Interface edits in a minibinder designed against phosphoribosyl-AMP cyclohydrolase

The starting design was a 79-residue minibinder that rested its N-terminal loop and its first and third helices against phosphoribosyl-AMP cyclohydrolase from Synechococcales. All structures and binding effects described here were computed, not measured.

Target sequence: MVGITLQAQAFPNVQVMNNNITIAEVIAAQKGWCQGLLKISAAYASGGIAKAKSTAEAVIDQGYAYQYGPVAFKPTLASGSQTFRPTRAGALSYFVGGDPAFPNDKGFALKPWRSCEATNQVIQLNGSYATTMGNVSFKNAEGQTTTVDKTWSFMKEPNGTIRILLHHSSLPYAG

Starting design: QNFNYLSLEDMKDVFSPAQIRKFERLSKRLSEKYGGITDEQLKDAFIDAVEEAGFDDEDDEDDEDEYEAWEKQYLKIQQ

Predicted starting complex, target first:
């Protein structure tokens, strides 16, 4: 669309707040998630489970929208009756394990991971919300790569912070 | 296609200042011995060496054990 009017020129000195999420912000939020995962893995190496857990709490509190209510989270390794992790505690346990309420969790971040890259096939932007589909590739300490199918939704807070509202991850269908 | 490794700023959140100073000192030494080493390879080998051997938090510049552990992990990654 190129038929933009001259309306923007008619209002000098107008203060403007633009809360629309951008493609660059989506990509940065995905990169930030990868950095958070890698930080938890490195914290485990440097200070064991206690340091990994406190690091994971900070990563979750900064990157996910649990403070607003349930997050639509289905991580790759969760199955059965505890497949979905709508609470902060369920997310924390998925990443670092050690919570008796989630007895099958081994700590996804404790495998560990040394590199991580998110890619996108689709990015949908709608106001302060975005949804993406694509992949995440992880490399472990032995250099082995695992790639998962990934769906994300994000919200942009008025202060500019991007938070995960939906995070679904699965192994590619094998037949 | 471009994997993201842990940033130096995030490393400072999880390693002590003494460990970061050792990282900086020993990365120069390792880079001088092995041409073509990337920052990503240095970081990966460092984290693995800390996990395997444990590095103390003292910055006493007696780094030979840490260097040997780091070099071992770097050579392992070259596989």
């Amino acid at each position: 669309m190129v038929g933009i009017t001259l309306q923007a020129q008619a209002f000098p000195n107008v203060q403007v707040m633009n809360n629309n999420i951008t493609i660059a912000e989506v990509i940065a939020a995905q990169k930030g998630w990868c950095q958070g995962l890698l930080k938890i893995s490195a914290a485990y190496a440097s200070g064991g489970i206690a340091k990994a857990k406190s690091t994971a709490e900070a990563v979750i509190d900064q990157g996910y929208a649990y403070q607003y209510g349930p997050v639509a989270f289905k991580p790759t390794l969760a199955s059965g009756s505890q497949t979905f992790r709508p609470t902060r505690a369920g997310a924390l346990s998925y990443f670092v394990g050690g919570d008796p309420a989630f007895p099958n969790d081994k700590g996804f971040a404790l495998k560990p991971w040394r590199s991580c890259e998110a890619t996108n096939q689709v990015i949908q932007l709608n106001g302060s919300y975005a949804t993406t589909m694509g992949n995440v590739s992880f490399k472990n300490a032995e250099g082995q790569t695992t790639t998962v199918d990934k769906t994300w939704s994000f919200m942009k807070e008025p202060n500019g912070t991007i938070r995960i509202l939906l995070h679904h991850s699965s192994l590619p269908y094998a037949g | 296609q471009n994997f993201n490794y842990l940033s130096l700023e995030d490393m400072k959140d999880v390693f002590s200042p003494a460990q970061i100073r050792k990282f900086e000192r020993l990365s120069k030494r390792l880079s001088e011995k092995y041409g073509g080493i990337t920052d990503e390879q240095l970081k990966d080998a460092f984290i693995d060496a800390v996990e395997e051997a444990g590095f103390d938090d003292e910055d006493d510049e007696d780094d030979e054990d840490e260097y040997e552990a780091w070099e071992k992990q770097y050579l392992k990654i070259q596989q």

The binder's loop ran beside the target strand spanning Arg114 to Glu117. Its first helix met the target helix bearing Lys39 and Ala42, and its third helix brought Asp44, Ile47, Asp48 and Glu51 around target Arg114.

Step 1, p.Ile47Lys, replaced a side chain lying against target Ala42 and Arg114. The variant was predicted to bind far worse than the start. It could not be placed reliably, but a positive charge probably suited neither the nonpolar alanine nor the like-charged arginine.

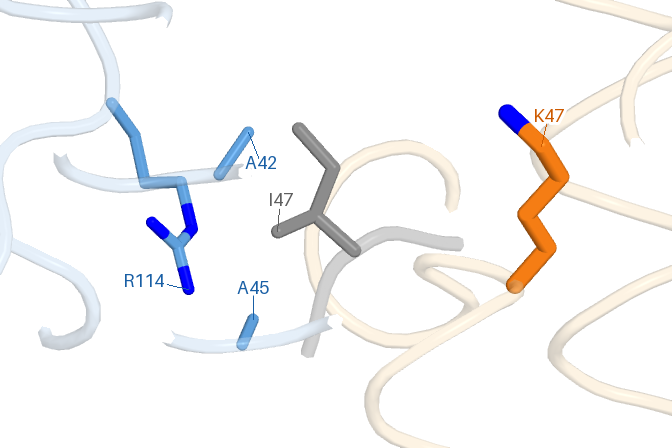
The p.Ile47Lys variant is overlaid on the earlier pose near target Ala42, Ala45 and Arg114, with the old side chain gray, the new one orange and target residues blue. Dashes in these pictures mark polar contacts in a single prediction; a bond that most other predictions lack is treated as absent in the text.

Step 2, p.Gln1Val, changed a residue that only grazed target Glu117. Predicted binding was essentially unchanged. Valine made fuller contact with that glutamate, apparently to little effect at the chain's end.

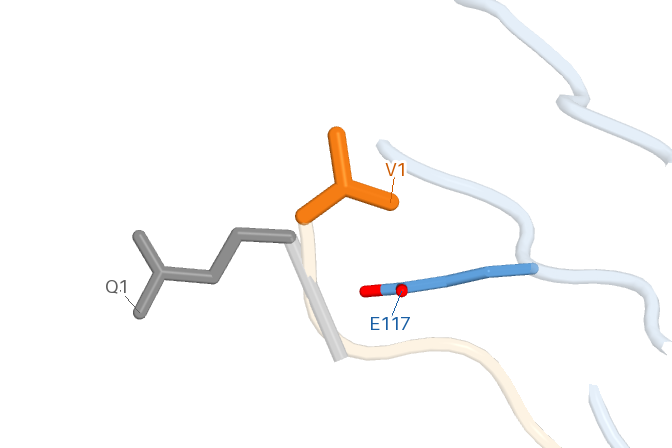
The p.Gln1Val edit is shown beside target Glu117.

In step 3, p.Asn2His altered a loop residue whose backbone hydrogen-bonded to target Glu117. The variant matched the start in silico. Histidine held no lasting contact, suggesting that the bond was dispensable.

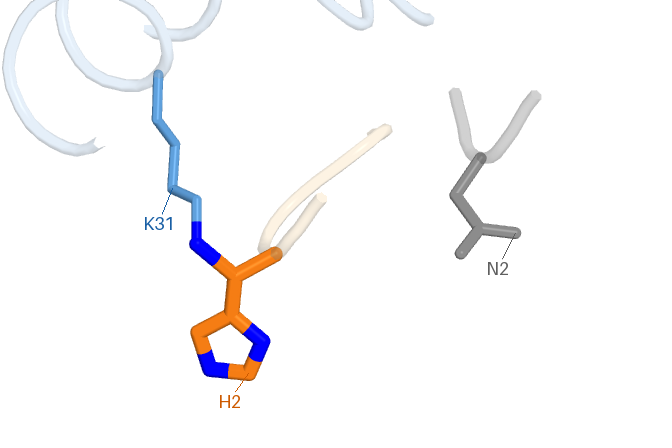
The p.Asn2His edit is shown near target Lys31, with the old binder overlaid on the new pose.

Step 4 was p.Tyr5Trp/p.Leu6Phe. In the binder's loop, Tyr5 touched target Arg114 and Ser115 and hydrogen-bonded to Gln35 and Lys139, while Leu6 leaned on target Leu38 and Lys39. The pair was computed to be strongly unfavorable. No dependable bound arrangement emerged; the larger rings may have crowded the loop, though neither edit was isolated here.

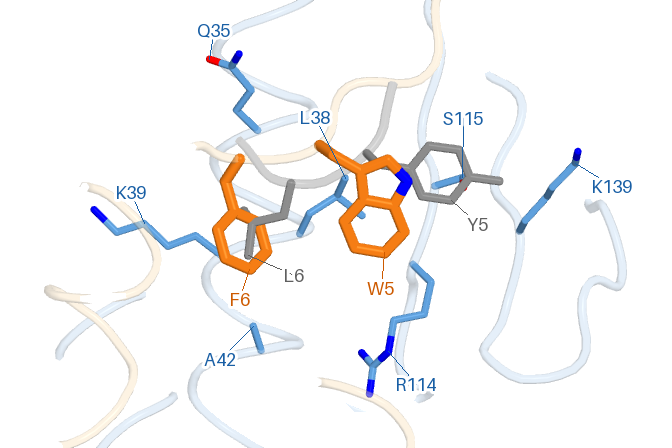
The p.Tyr5Trp/p.Leu6Phe edits appear with target Leu38, Lys39, Arg114 and Ser115.

Step 5 introduced p.Val14Phe/p.Val50Glu. Binder Val14, in the first helix, sat against target Lys39, Ala42 and Ala43, with backbone hydrogen bonds to Ser46 and Lys51. Binder Val50, in the third, skimmed target Ala45 and Ser46. These edits were expected to reduce affinity sharply. The binder's placement became uncertain, and either a bulky ring against the target helix or a charge beside it could have been responsible.

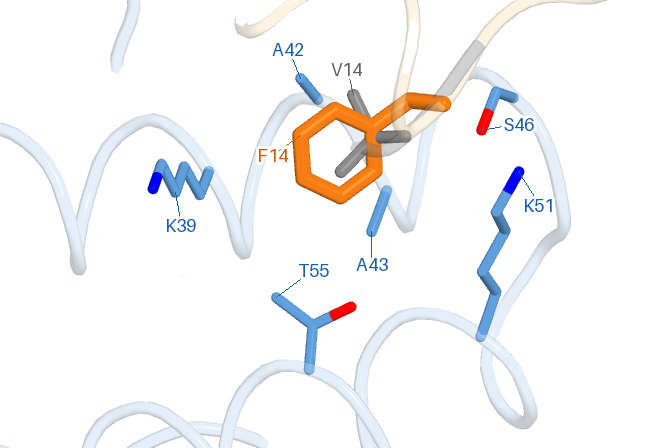
The p.Val14Phe edit faces target Lys39, Ala42, Ala43 and Ser46.

Step 6 was p.Glu51Ala/p.Ile77Lys. Binder Glu51 touched target Ala45 and formed a salt bridge with Arg114, whereas Ile77, in the binder's fourth helix, had no persistent partner. The variant far outperformed the start in silico and became the running best. The alanine kept the Ala45 contact without the bridge, and the lysine hydrogen-bonded to the backbone of target Ala141. Binder Phe3 also shifted from the target strands toward Lys31. The new bond, less crowding of acidic groups, or both may have helped.

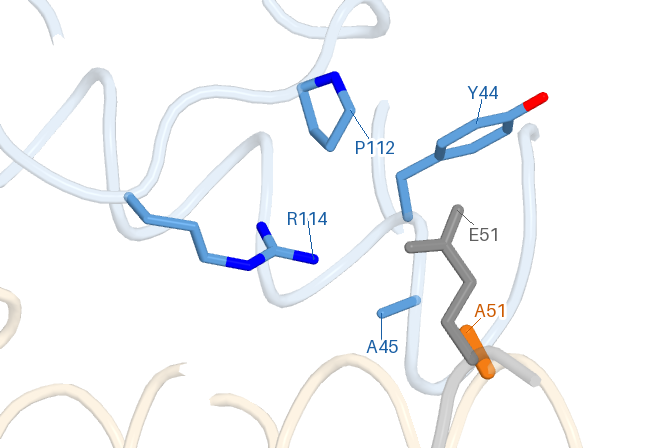
The p.Glu51Ala edit is shown with target Ala45 and Arg114.

Step 7, p.Phe3Arg, removed the ring now resting on target Lys31. Predicted affinity stayed level with the running best, so phenylalanine remained. Arginine only brushed target Lys31 and Gln35, implying that the ring contributed little in this arrangement.

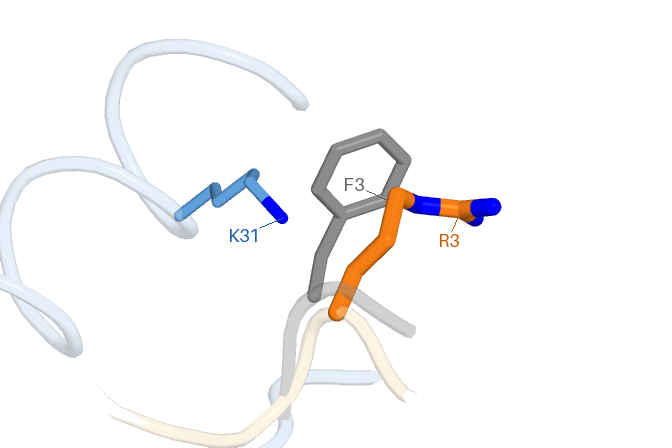
The p.Phe3Arg edit appears beside target Lys31.

In step 8, p.Asp48Tyr replaced a third-helix aspartate paired with target Arg114. The edit was predicted to diminish binding greatly. Tyrosine reached target Ala141, but the salt bridge disappeared and binder Ile47 lost contact with target Ala42. A neutral ring probably could not replace the charge pair that positioned this helix.

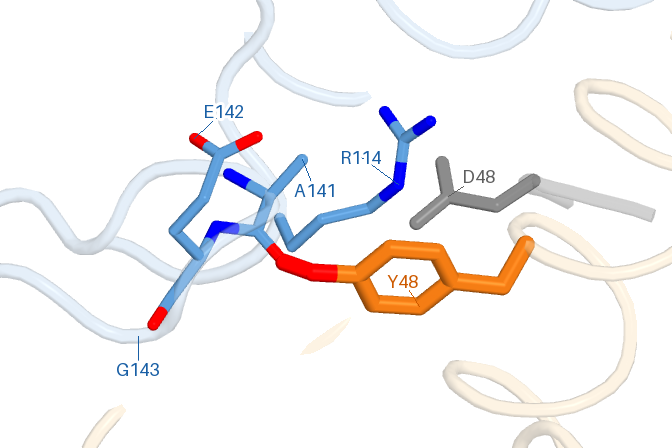
The p.Asp48Tyr edit is shown near target Arg114 and Ala141.

Step 9 tested p.Tyr5Trp alone, at a point when the tyrosine made only a backbone hydrogen bond to target Gln35. The edit was computed to be neutral and was not kept. Tryptophan retained that bond and added contacts with target Arg114 and Ser115. This tolerance cast suspicion on p.Leu6Phe in step 4, although the surrounding design had since changed.

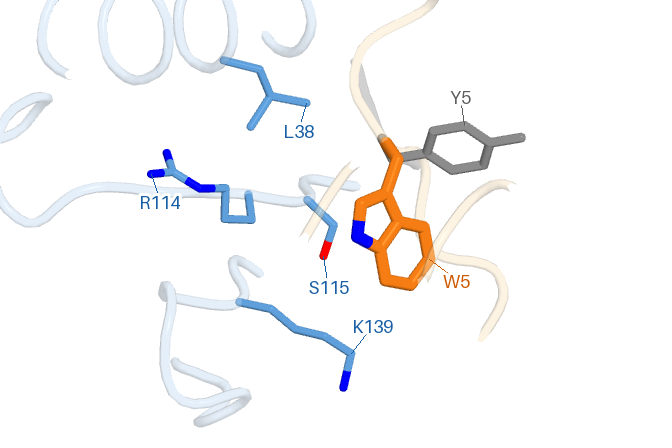
The p.Tyr5Trp edit appears with target Leu38, Arg114, Ser115 and Lys139.

Step 10, p.Asp13Glu, lengthened a first-helix side chain that lay against target Lys39 and formed a salt bridge with it. Expected affinity hardly moved, and aspartate stayed. Glutamate preserved the bridge, so charge seemed to matter more than length.

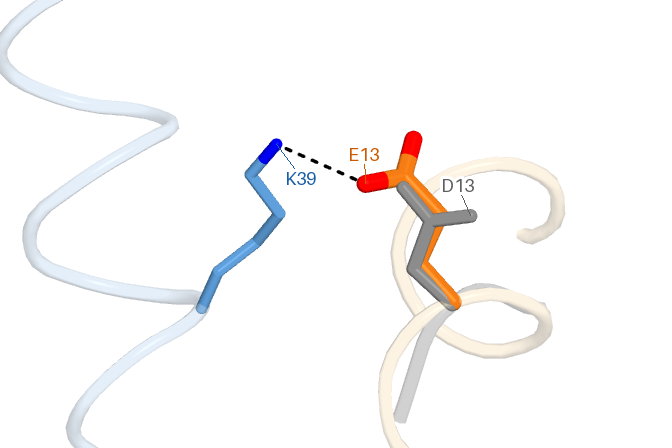
The p.Asp13Glu edit faces target Lys39.

In step 11, p.Asn4Ile changed a loop residue that touched and hydrogen-bonded to target Glu117 and paired backbone to backbone with Cys116. The variant was predicted to bind better and became the running best. Isoleucine kept the backbone pairing and settled against target Lys31 and Cys34. Binder Phe3 returned to the target strand, while binder Tyr5 and Ser7 lost their bonds to target Gln35. The branched side chain plausibly fitted the nonpolar parts of the target helix better than asparagine had.

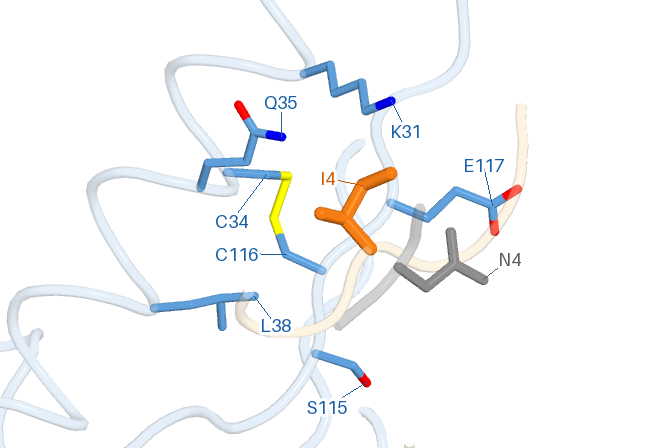
The p.Asn4Ile edit is shown among target Lys31, Cys34, Cys116 and Glu117.

Step 12, p.Ile4Thr, put a smaller, more polar residue in place of the isoleucine touching target Lys31 and Cys34. The two designs performed alike in silico, and isoleucine was retained. Threonine made the same contacts, suggesting that their shared branching near the backbone counted for more than hydrophobicity alone.

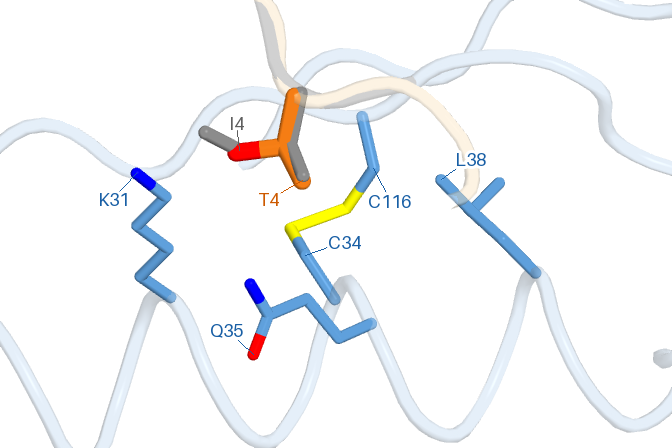
The p.Ile4Thr edit appears with target Lys31, Cys34 and Cys116.

Step 13 was p.Leu6Trp/p.Asp10Tyr. Binder Leu6 contacted target Leu38 and Lys39, and first-helix Asp10 formed a salt bridge with that lysine. In silico, the variant underperformed the running best by a wide margin. Tryptophan found no stable contact, and tyrosine touched the lysine without pairing with its charge. Losing the leucine's fit, the bridge, or both was the likely cause.

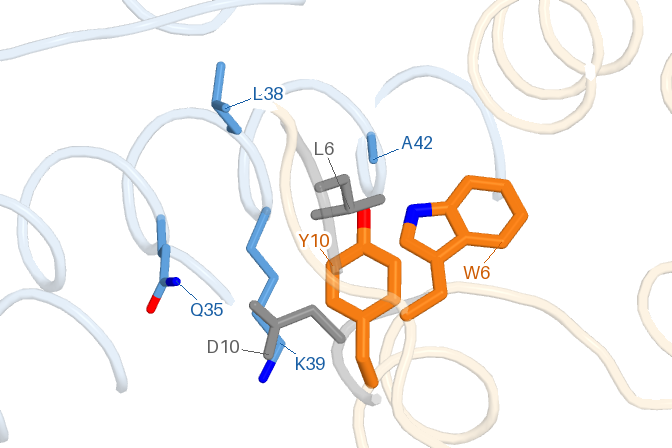
The p.Leu6Trp/p.Asp10Tyr edits are shown against target Gln35, Leu38, Lys39 and Ala42.

Step 14, p.Trp70Met, changed a fourth-helix residue with no sustained target contact. The edit was predicted to boost binding and was carried forward. Methionine likewise stayed clear of the target, and binder Asp44 lost its salt bridge to target Arg114. The contacts did not explain the gain.

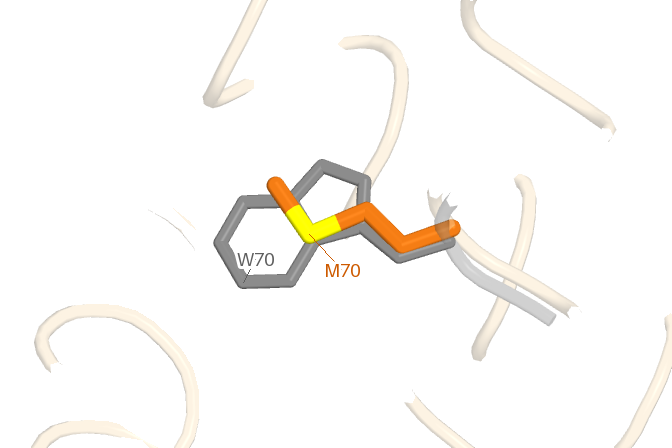
The p.Trp70Met edit is shown with no target residue close enough to draw.

Step 15 introduced p.Gln1His/p.Ile47Tyr. Binder Gln1 lightly touched target Glu117, while Ile47 still lay against target Ala42 and Arg114. The pair was expected to reduce affinity and was dropped. Histidine gained a hydrogen bond to the glutamate, and tyrosine kept the arginine contact but lost the alanine. Given steps 1 and 2, a poorer fit at position 47 seemed the likelier cause, though the edits were not separated.

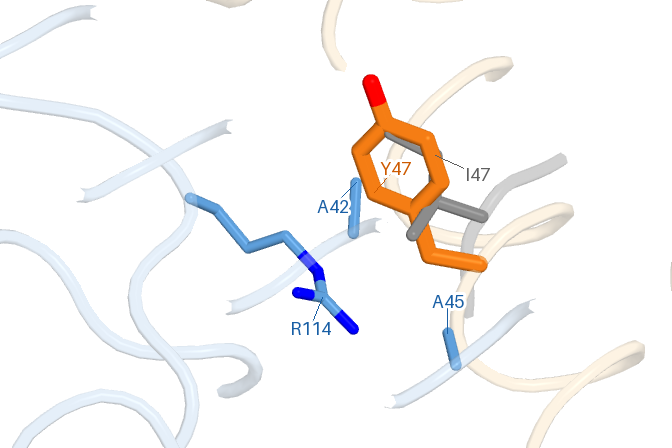
The p.Ile47Tyr edit appears near target Ala42, Ala45 and Arg114.

The best design overall carried p.Asn4Ile/p.Glu51Ala/p.Trp70Met/p.Ile77Lys. It was predicted to bind far better than the start, with a confidently modelled interface.

Final design: QNFIYLSLEDMKDVFSPAQIRKFERLSKRLSEKYGGITDEQLKDAFIDAVAEAGFDDEDDEDDEDEYEAMEKQYLKKQQ

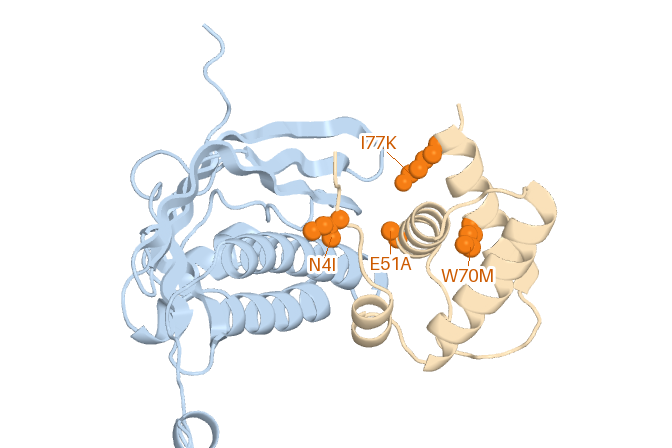
The final complex is shown with the target pale blue, the binder pale orange and side chains that differ from the start as orange spheres.

Against this target, the predictions favored compact nonpolar side chains along the target helix and acidic partners for its basic residues. Binder position 4 did best with a branched residue, isoleucine or threonine, touching target Lys31 while its backbone paired with Cys116. Isoleucine was preferred at binder position 47, against target Ala42 and Arg114, and aspartate at 48, paired with that arginine. Binder Leu6, Val14, Asp10 and an acid at 13 surrounded target Lys39, although the first three were tested only in paired edits. Binder Ala51 and Lys77 were favored together, and Met70 for reasons unknown.

The predictions argued against lysine at binder position 47 and tyrosine at 48 and, less certainly, against aromatic rings at 6, 10, 14 and 47 or glutamate at 50. Not every salt bridge to target Arg114 needed preserving, since the best design lacked those from binder positions 44 and 51. Single edits at binder positions 1, 2, 3 and 5 left predicted binding about the same, even when they added contacts.